Biochemist: The target is pyruvate/ketoisovalerate oxidoreductase from Hippea.

Target sequence: MKIVILGVGGMGAISLSKTIASMAISKGLSVKSSEIHGMAKKGGLVEIQMKVGEGLNGVVLQGEADFVIVLDERYREYGFAFLKKEGRLLMAEANVREQIAKEFGDVKFVSSYILGLFVKLGDVFIKDDALEVLRNFKDADKNLMAFGRGLK

Starting minibinder: DDEEDEAVVDEVAREVAASGRVRHRGRGFTLEVEPEDDRIANLRIRDDASEFPMVLYYRAPRSGLRDAIRFLLKAVR

Structure prediction before any mutation:
């Protein structure tokens, strides 16, 4: 499974990729990934390309992604360029990010909300795969609540 | 619910066949279908009832349009 995650600094893109990687490893699946920190460290593009259960490297080419996760709609068109036929794209628009920040106190929790949708809509992972990872986070209560909201 | 979902699948698929581009407002969601060509359709669903109205996109083969609609309806359940 080929995954691309696009976000900006502070939205939990790296944390989301590490969570998916930990879930995959716990199921005995291989993980290869590439992190591309764009032009600016804070507020700039964070791009993560991942292969789960396949491949020798973490490079995902345009038109190859099974799943694209876009944490900021500014990168919608760039995200679509990665999407293969029958590919799925999840996007958190500004109103979603604002509501997450209001309810949970930090926009970073949008990543756990999207993880819930990713698990619900995908065929590889189940709820318990995510719970085993999220329960070990420092902010586990908020991450579990946000995850539960996306899983519903 | 499965019966409601199948009714939506049938209605939207029929409308796509008749008019091409479709915007369907269901109970708590908005589903859009825009044919890219004779082989590919772009689908979009928004959960209108949620506090977090996420948008899901699916770029699907026209031959699998009904299954693509079923998949998107799952996202808003």
């Amino acid at each position: 499974m080929k995954i691309v995650i696009l976000g900006v600094g502070g939205m939990g893109a790296i944390s989301l990729s590490k969570t998916i990687a930990s879930m995959a490893i716990s199921k005995g699946l291989s993980v290869k990934s590439s992190e591309i920190h764009g032009m600016a460290k804070k507020g700039g593009l964070v791009e993560i390309q991942m292969k789960v259960g396949e491949g020798l490297n973490g490079v995902v080419l345009q038109g190859e992604a099974d799943f694209v996760i876009v944490l900021d709609e500014r990168y919608r068109e760039y995200g679509f360029a990665f999407l293969k036929k029958e590919g799925r794209l999840l996007m958190a628009e500004a109103n979603v990010r604002e509501q997450i920040a209001k309810e949970f106190g930090d926009v970073k929790f949008v990543s756990s909300y999207i993880l819930g949708l990713f698990v619900k809509l995908g065929d590889v992972f189940i709820k318990d795969d995510a719970l085993e990872v999220l329960r070990n986070f420092k902010d586990a209560d908020k991450n579990l609540m946000a995850f539960g909201r996306g899983l519903k | 619910d499965d019966e409601e979902d199948e009714a939506v699948v049938d209605e939207v698929a029929r409308e796509v066949a008749a008019s091409g581009r479709v915007r369907h407002r269901g109970r708590g969601f908005t589903l859009e279908v825009e044919p890219e060509d004779d082989r590919i359709a772009n689908l979009r669903i928004r959960d209108d009832a949620s506090e977090f109205p996420m948008v899901l996109y699916y770029r699907a083969p026209r031959s699998g349009l009904r299954d693509a609609i079923r998949f998107l309806l799952k996202a808003v359940r």

Structural biologist: All the structures and binding outcomes here are computed, not measured.

Biochemist: Is the A75M mutant, in the binder's second helix, predicted to bind worse than the starting design?

Structural biologist: No, about equally. The start has no reliable docked pose. In the mutant, Met75 lies against the target's Lys120 and Leu121 and makes a backbone hydrogen bond to Lys120, but this brings no clear gain. The start remains our baseline, the best design so far.

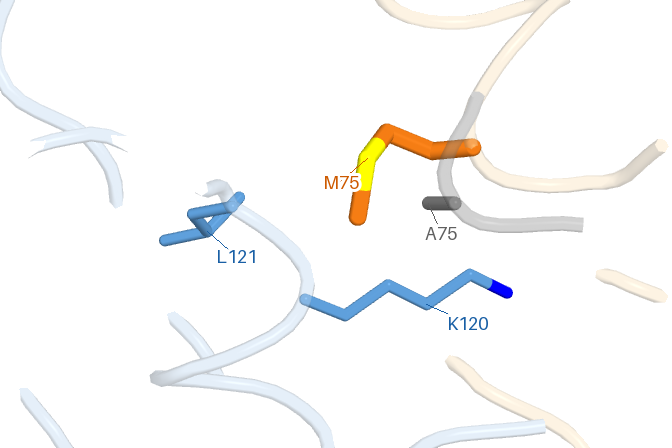
A75M near the target's Lys120 and Leu121, with the old side chain gray, the new one orange and target residues blue. In every panel, a dashed line is a polar contact in that particular model; the text follows the consensus of the predictions, so the two can differ.

Biochemist: Do V55L, in the binder's fourth strand, and A75D together bring stronger predicted binding?

Structural biologist: No, it weakens. One substitution enlarges a hydrophobic side chain and the other adds a charge. Neither design docks convincingly, so I can't apportion the blame.

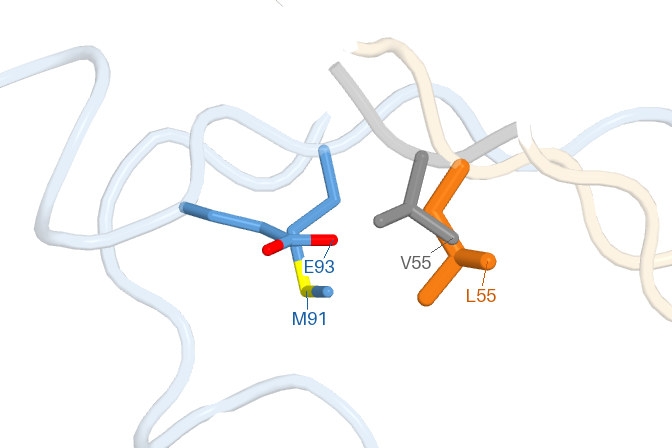
V55L with the target's Met91 and Glu93.

Biochemist: In what direction, if any, would Y57V, on the same strand, move predicted binding?

Structural biologist: Downward. An aromatic ring gives way to a small branched side chain, but without a dependable pose before or after, contacts offer no explanation.

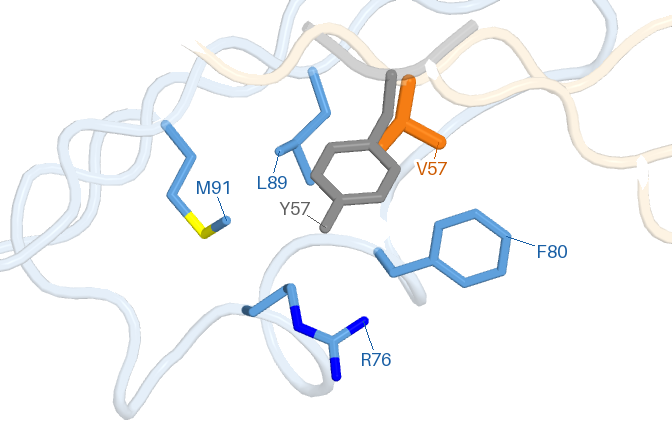
Y57V with the target's Arg76, Phe80, Leu89 and Met91.

Biochemist: Should we expect R39E, in a binder loop, combined with A75M to be a downgrade?

Structural biologist: No, a large upgrade, and this becomes the baseline. The binder now has a defined pose, with Met75 again meeting the target's Lys120 and Leu121. Since A75M alone changed little, the charge reversal matters, yet Glu39 makes no lasting target contact. It might help through longer-range electrostatics or the binder's own fold.

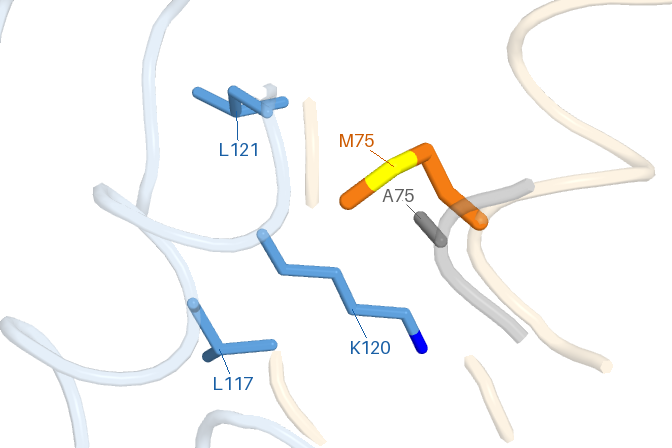
A75M with the target's Leu117, Lys120 and Leu121.

Biochemist: Is the M75A reversion, keeping Glu39, predicted to bind worse than this baseline?

Structural biologist: Yes, far worse. Alanine lacks methionine's reach toward the target's Lys120 and Leu121, and the pose becomes uncertain. The gain evidently needs both substitutions.

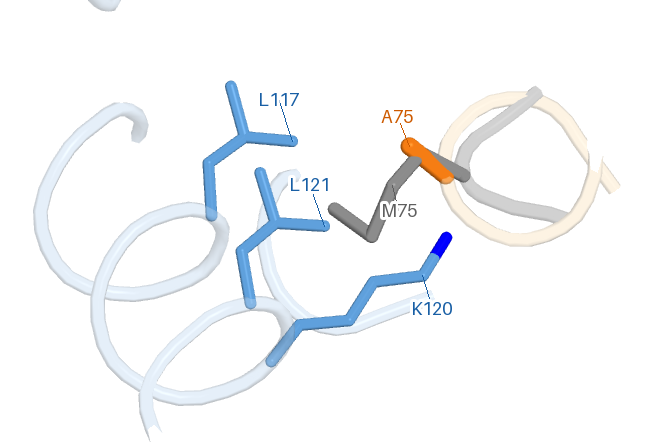
M75A with the target's Leu117, Lys120 and Leu121.

Biochemist: Does R59I, in the fourth strand, strengthen modelled binding?

Structural biologist: No, it weakens sharply. The binder's Arg59 forms backbone-to-backbone hydrogen bonds with the target's Glu86 and Gly87, and with isoleucine no reliable pose remains. Isoleucine could make those bonds too, so arginine's side chain probably contributes something of its own.

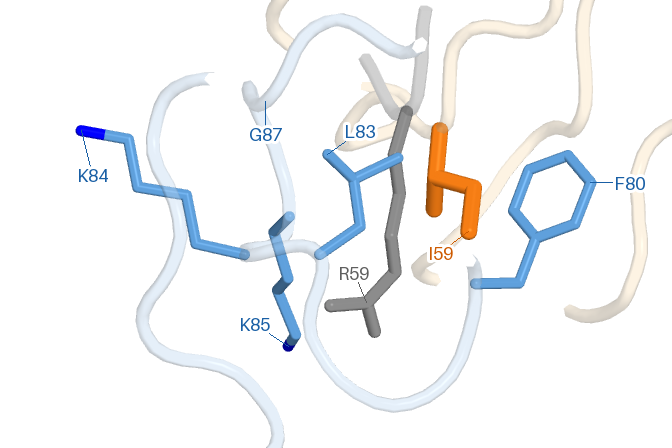
R59I with the target's Leu83, Lys84, Lys85 and Gly87.

Biochemist: Which way would P53S, in the loop before that strand, shift predicted binding?

Structural biologist: Steeply downward. The binder's Pro53 only grazes the target's Asn95 and Val96, yet the serine mutant has no settled pose. Such slight contact hardly explains that; perhaps proline's rigidity holds the loop in shape.

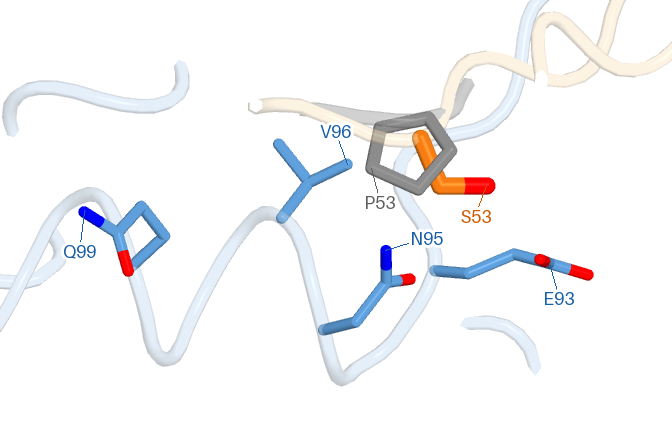
P53S with the target's Glu93, Asn95, Val96 and Gln99.

Biochemist: Would Y58R, in the fourth strand, count as a predicted downgrade?

Structural biologist: Yes, a large one. The binder's Tyr58 rests against the target's Glu86 and Arg88, while the mutant has no credible placement. Arginine might pair with Glu86, but it gives up the flat ring and could repel Arg88.

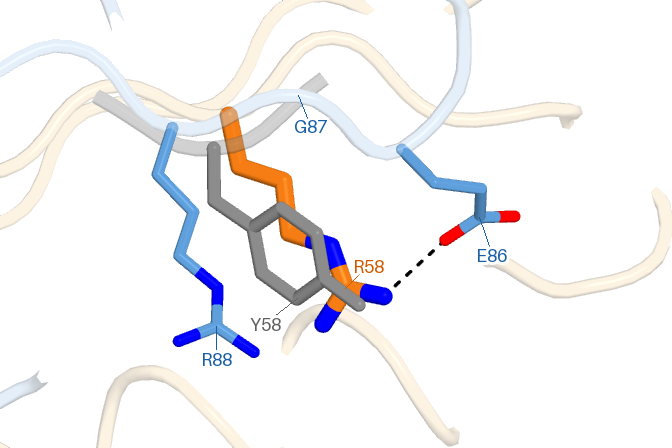
Y58R with the target's Glu86, Gly87 and Arg88.

Biochemist: Is L56Y, on that strand too, expected to bind worse than the baseline?

Structural biologist: Yes, much worse. The binder's Leu56 makes a hydrophobic contact with the target's Leu90, and tyrosine leaves the docking unresolved. I suspect its ring is too bulky or its hydroxyl too polar for that spot.

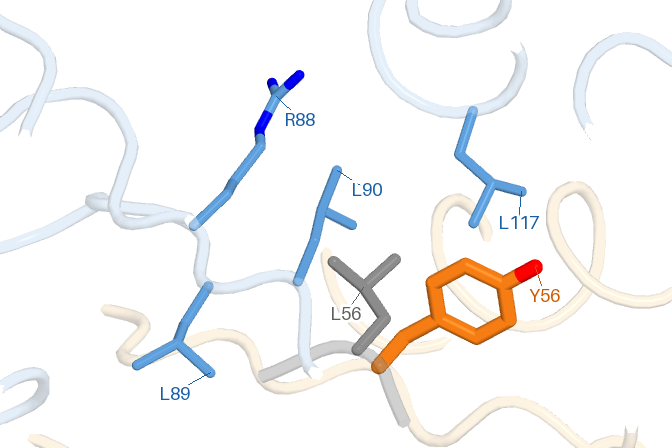
L56Y with the target's Arg88, Leu89, Leu90 and Leu117.

Biochemist: Does R59Y bring stronger predicted binding?

Structural biologist: No, much weaker. The pose that pairs the binder's Arg59 with the target's Glu86 and Gly87 is no longer supported. With isoleucine and tyrosine both faring badly, I infer that this position benefits from arginine's flexible length or its charge.

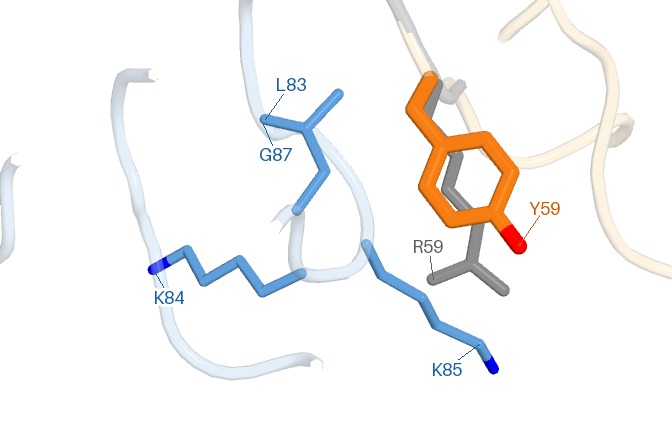
R59Y with the target's Leu83, Lys84, Lys85 and Gly87.

Biochemist: Where would M54N, in the loop beside Pro53, take modelled binding?

Structural biologist: Far downward. The binder's Met54 nestles among the target's Leu90, Met91, Ala92, Val96, Tyr113, Ile114 and Leu117. With asparagine there is no trustworthy pose, plausibly because burying a polar amide in such an oily patch is costly.

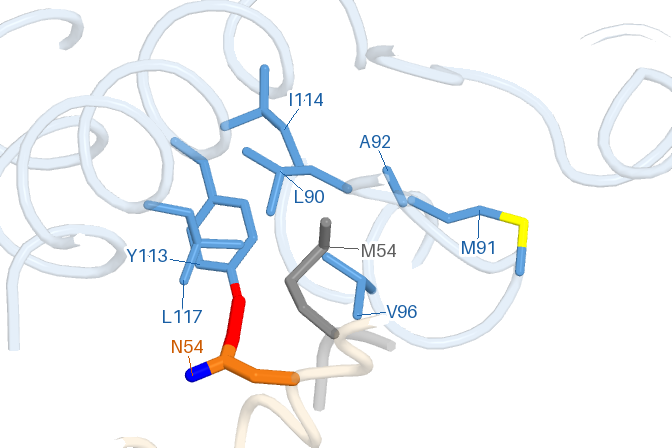
M54N with the target's Leu90, Met91, Val96, Tyr113, Ile114 and Leu117.

Biochemist: Should Y57L be considered a downgrade in the predictions?

Structural biologist: Yes, a severe one. The binder's Tyr57 leans on the target's Phe80, Leu89 and Met91 and pairs its backbone with Leu89. Leucine is hydrophobic too, but yields no convincing pose, so oiliness alone seems insufficient here.

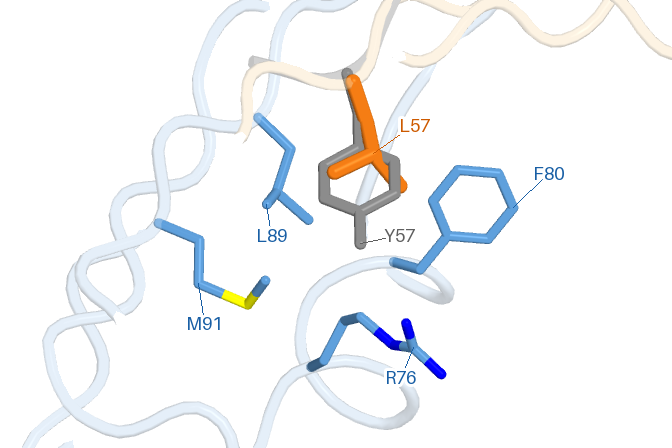
Y57L with the target's Arg76, Phe80, Leu89 and Met91.

Biochemist: Is Y57V, now alongside Glu39 and Met75, predicted to bind worse than the baseline?

Structural biologist: No, better, and it is carried forward. Val57 keeps the backbone pairing and packing with the target's Leu89. It gives up Phe80 and Met91, but the binder's Asn42 now touches Phe80. Valine's beta-branched side chain favors strands more than leucine's does, which may steady the pairing. The same substitution hurt the starting design, so its value depends on the surrounding sequence.

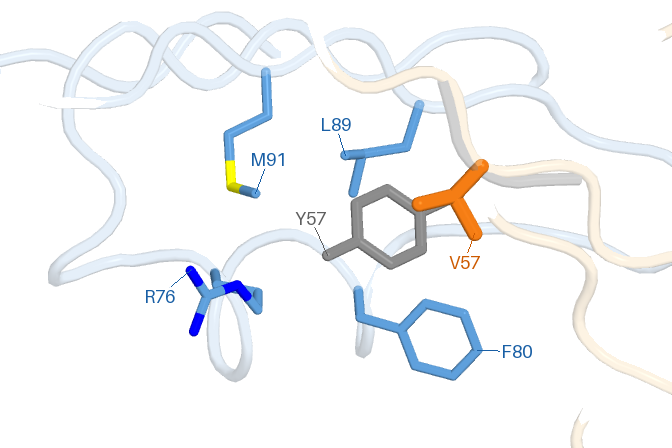
Y57V with the target's Arg76, Phe80, Leu89 and Met91.

Biochemist: Does M75A give stronger computed binding than this new baseline?

Structural biologist: No, weaker, though the pose survives this time. Ala75 retains the backbone hydrogen bond to the target's Lys120 but loses the packing against Lys120 and Leu121. That points to methionine's side chain as the useful part, and it stays.

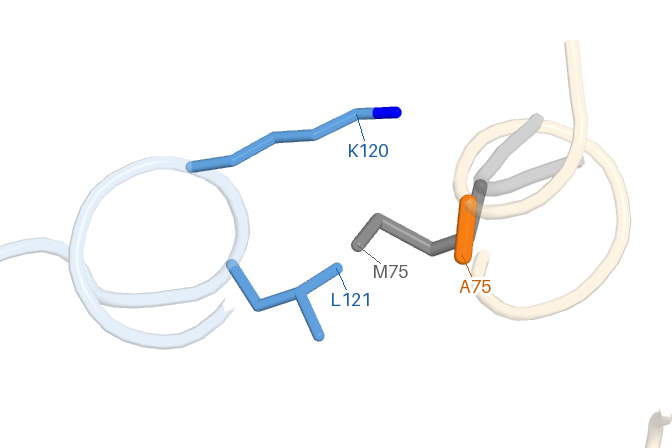
M75A with the target's Lys120 and Leu121.

Biochemist: In what direction would Y58F and P61L, both in the fourth strand, move predicted binding?

Structural biologist: Sharply downward. The binder's Tyr58 contacts the target's Glu86 and Arg88, and Pro61 also sits against Glu86. The mutant cannot be placed reliably. Losing the hydroxyl, losing proline's constraint, or both could be responsible.

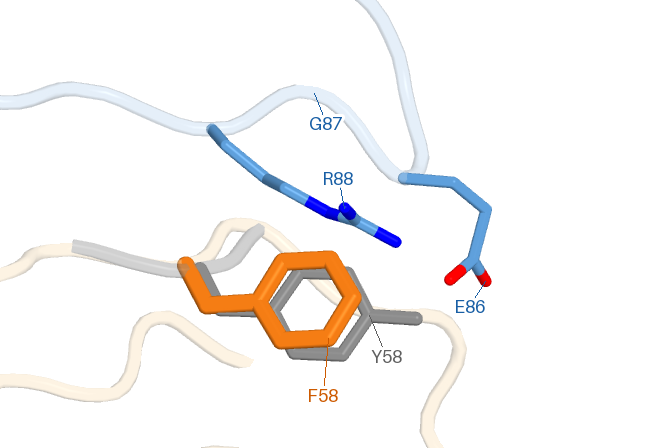
Y58F with the target's Glu86, Gly87 and Arg88.

Biochemist: Would M54A with L56I be a predicted downgrade?

Structural biologist: No, essentially a lateral move, so the baseline stands. Ile56 touches the target's Leu90 as leucine did, while Ala54 keeps only Tyr113 from methionine's broad patch. Unless isoleucine compensates, much of that packing is dispensable, which suggests asparagine's trouble was polarity more than size.

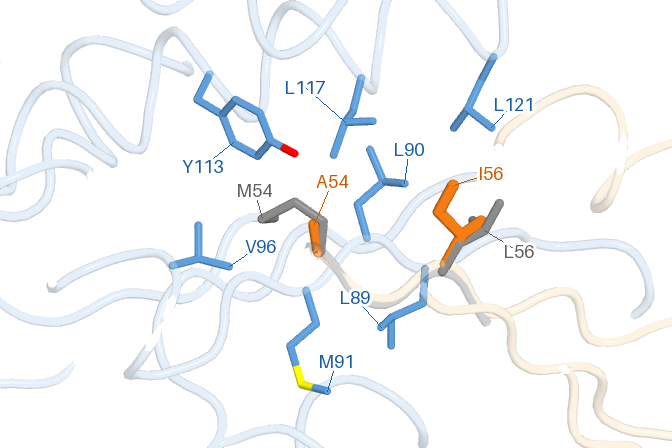
M54A and L56I with the target's Leu90, Met91, Val96, Tyr113 and Leu117.

Biochemist: Is F52D, in the same loop as Met54, expected to bind worse than the baseline?

Structural biologist: Yes, far worse. The binder's Phe52 lies against the target's Gln99, Ile100 and Tyr113, with a backbone hydrogen bond to Tyr113. The aspartate mutant has no well-defined pose. It probably loses the ring's packing while bringing a negative charge near the target's Glu103.

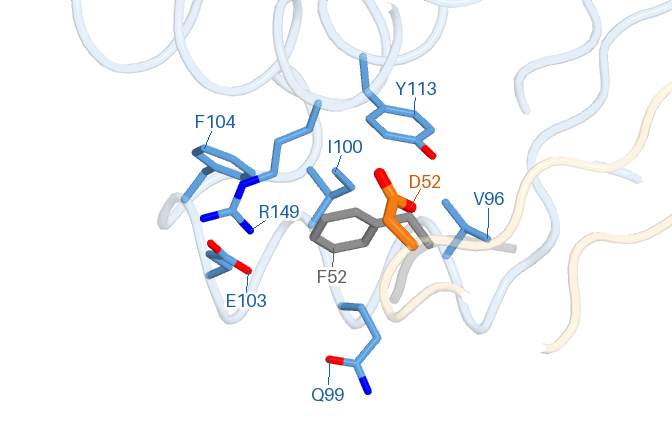
F52D laid onto the earlier design's pose, with the target's Gln99, Ile100, Glu103, Tyr113 and Arg149.

Biochemist: Does V55Y, in the fourth strand, bring stronger predicted binding?

Structural biologist: Yes, stronger, and it is kept. Like valine, Tyr55 pairs its backbone with the target's Met91 and packs against Met91 and Glu93. Elsewhere, the binder's Arg46 gains a salt bridge to Glu93 and Pro53 a backbone hydrogen bond to Tyr113, while Met54 leaves Met91, Ala92 and Val96. The larger ring may help by reseating its neighbors.

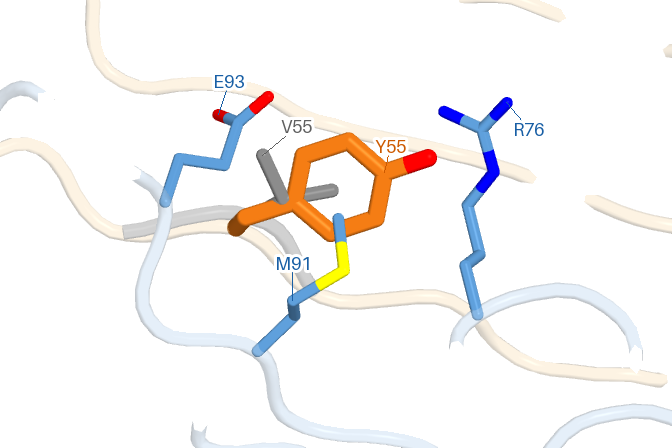
V55Y with the target's Arg76, Met91 and Glu93.

Biochemist: Which design comes out best overall?

Structural biologist: That mutant, carrying R39E, V55Y, Y57V and A75M. It has a confidently modelled interface and is predicted to bind far better than the start.

Final sequence: DDEEDEAVVDEVAREVAASGRVRHRGRGFTLEVEPEDDEIANLRIRDDASEFPMYLVYRAPRSGLRDAIRFLLKMVR

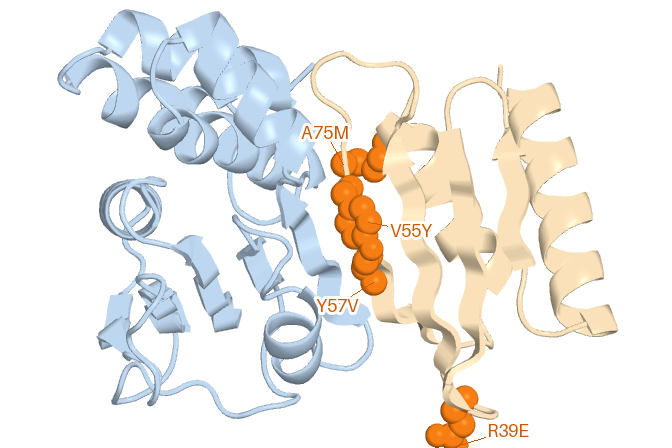
The final complex, with the target pale blue, the binder pale orange and side chains that differ from the start as orange spheres.

Biochemist: So what does this target want from a binder?

Structural biologist: The predictions favor a strand that pairs with the target's own, from Glu86 to Met91, through the backbones of binder residues 55, 57 and 59. Along it they prefer tyrosine at 55, a compact aliphatic side chain at 56, valine at 57 and tyrosine at 58. Arginine is favored at 59, where it also reaches the target's Leu83 and Lys84 in the final model.

In the preceding loop, they favor an aromatic ring at 52 against the target's Ile100 and Tyr113, proline at 53 and a nonpolar residue at 54. The binder's helix does best with methionine at 75 against the target's Lys120 and Leu121, accompanied by glutamate at 39, whose role remains unexplained. The binder's Phe71 and Arg46 add contacts with the target's Leu121 and Glu93 respectively, though neither was varied.

The predictions disfavor aspartate at 52, serine at 53, asparagine at 54, tyrosine at 56, leucine at 57, arginine at 58, isoleucine or tyrosine at 59, alanine at 75, and Y58F combined with P61L. These preferences depend on context: Val57 helps only in the design that already has Glu39 and Met75.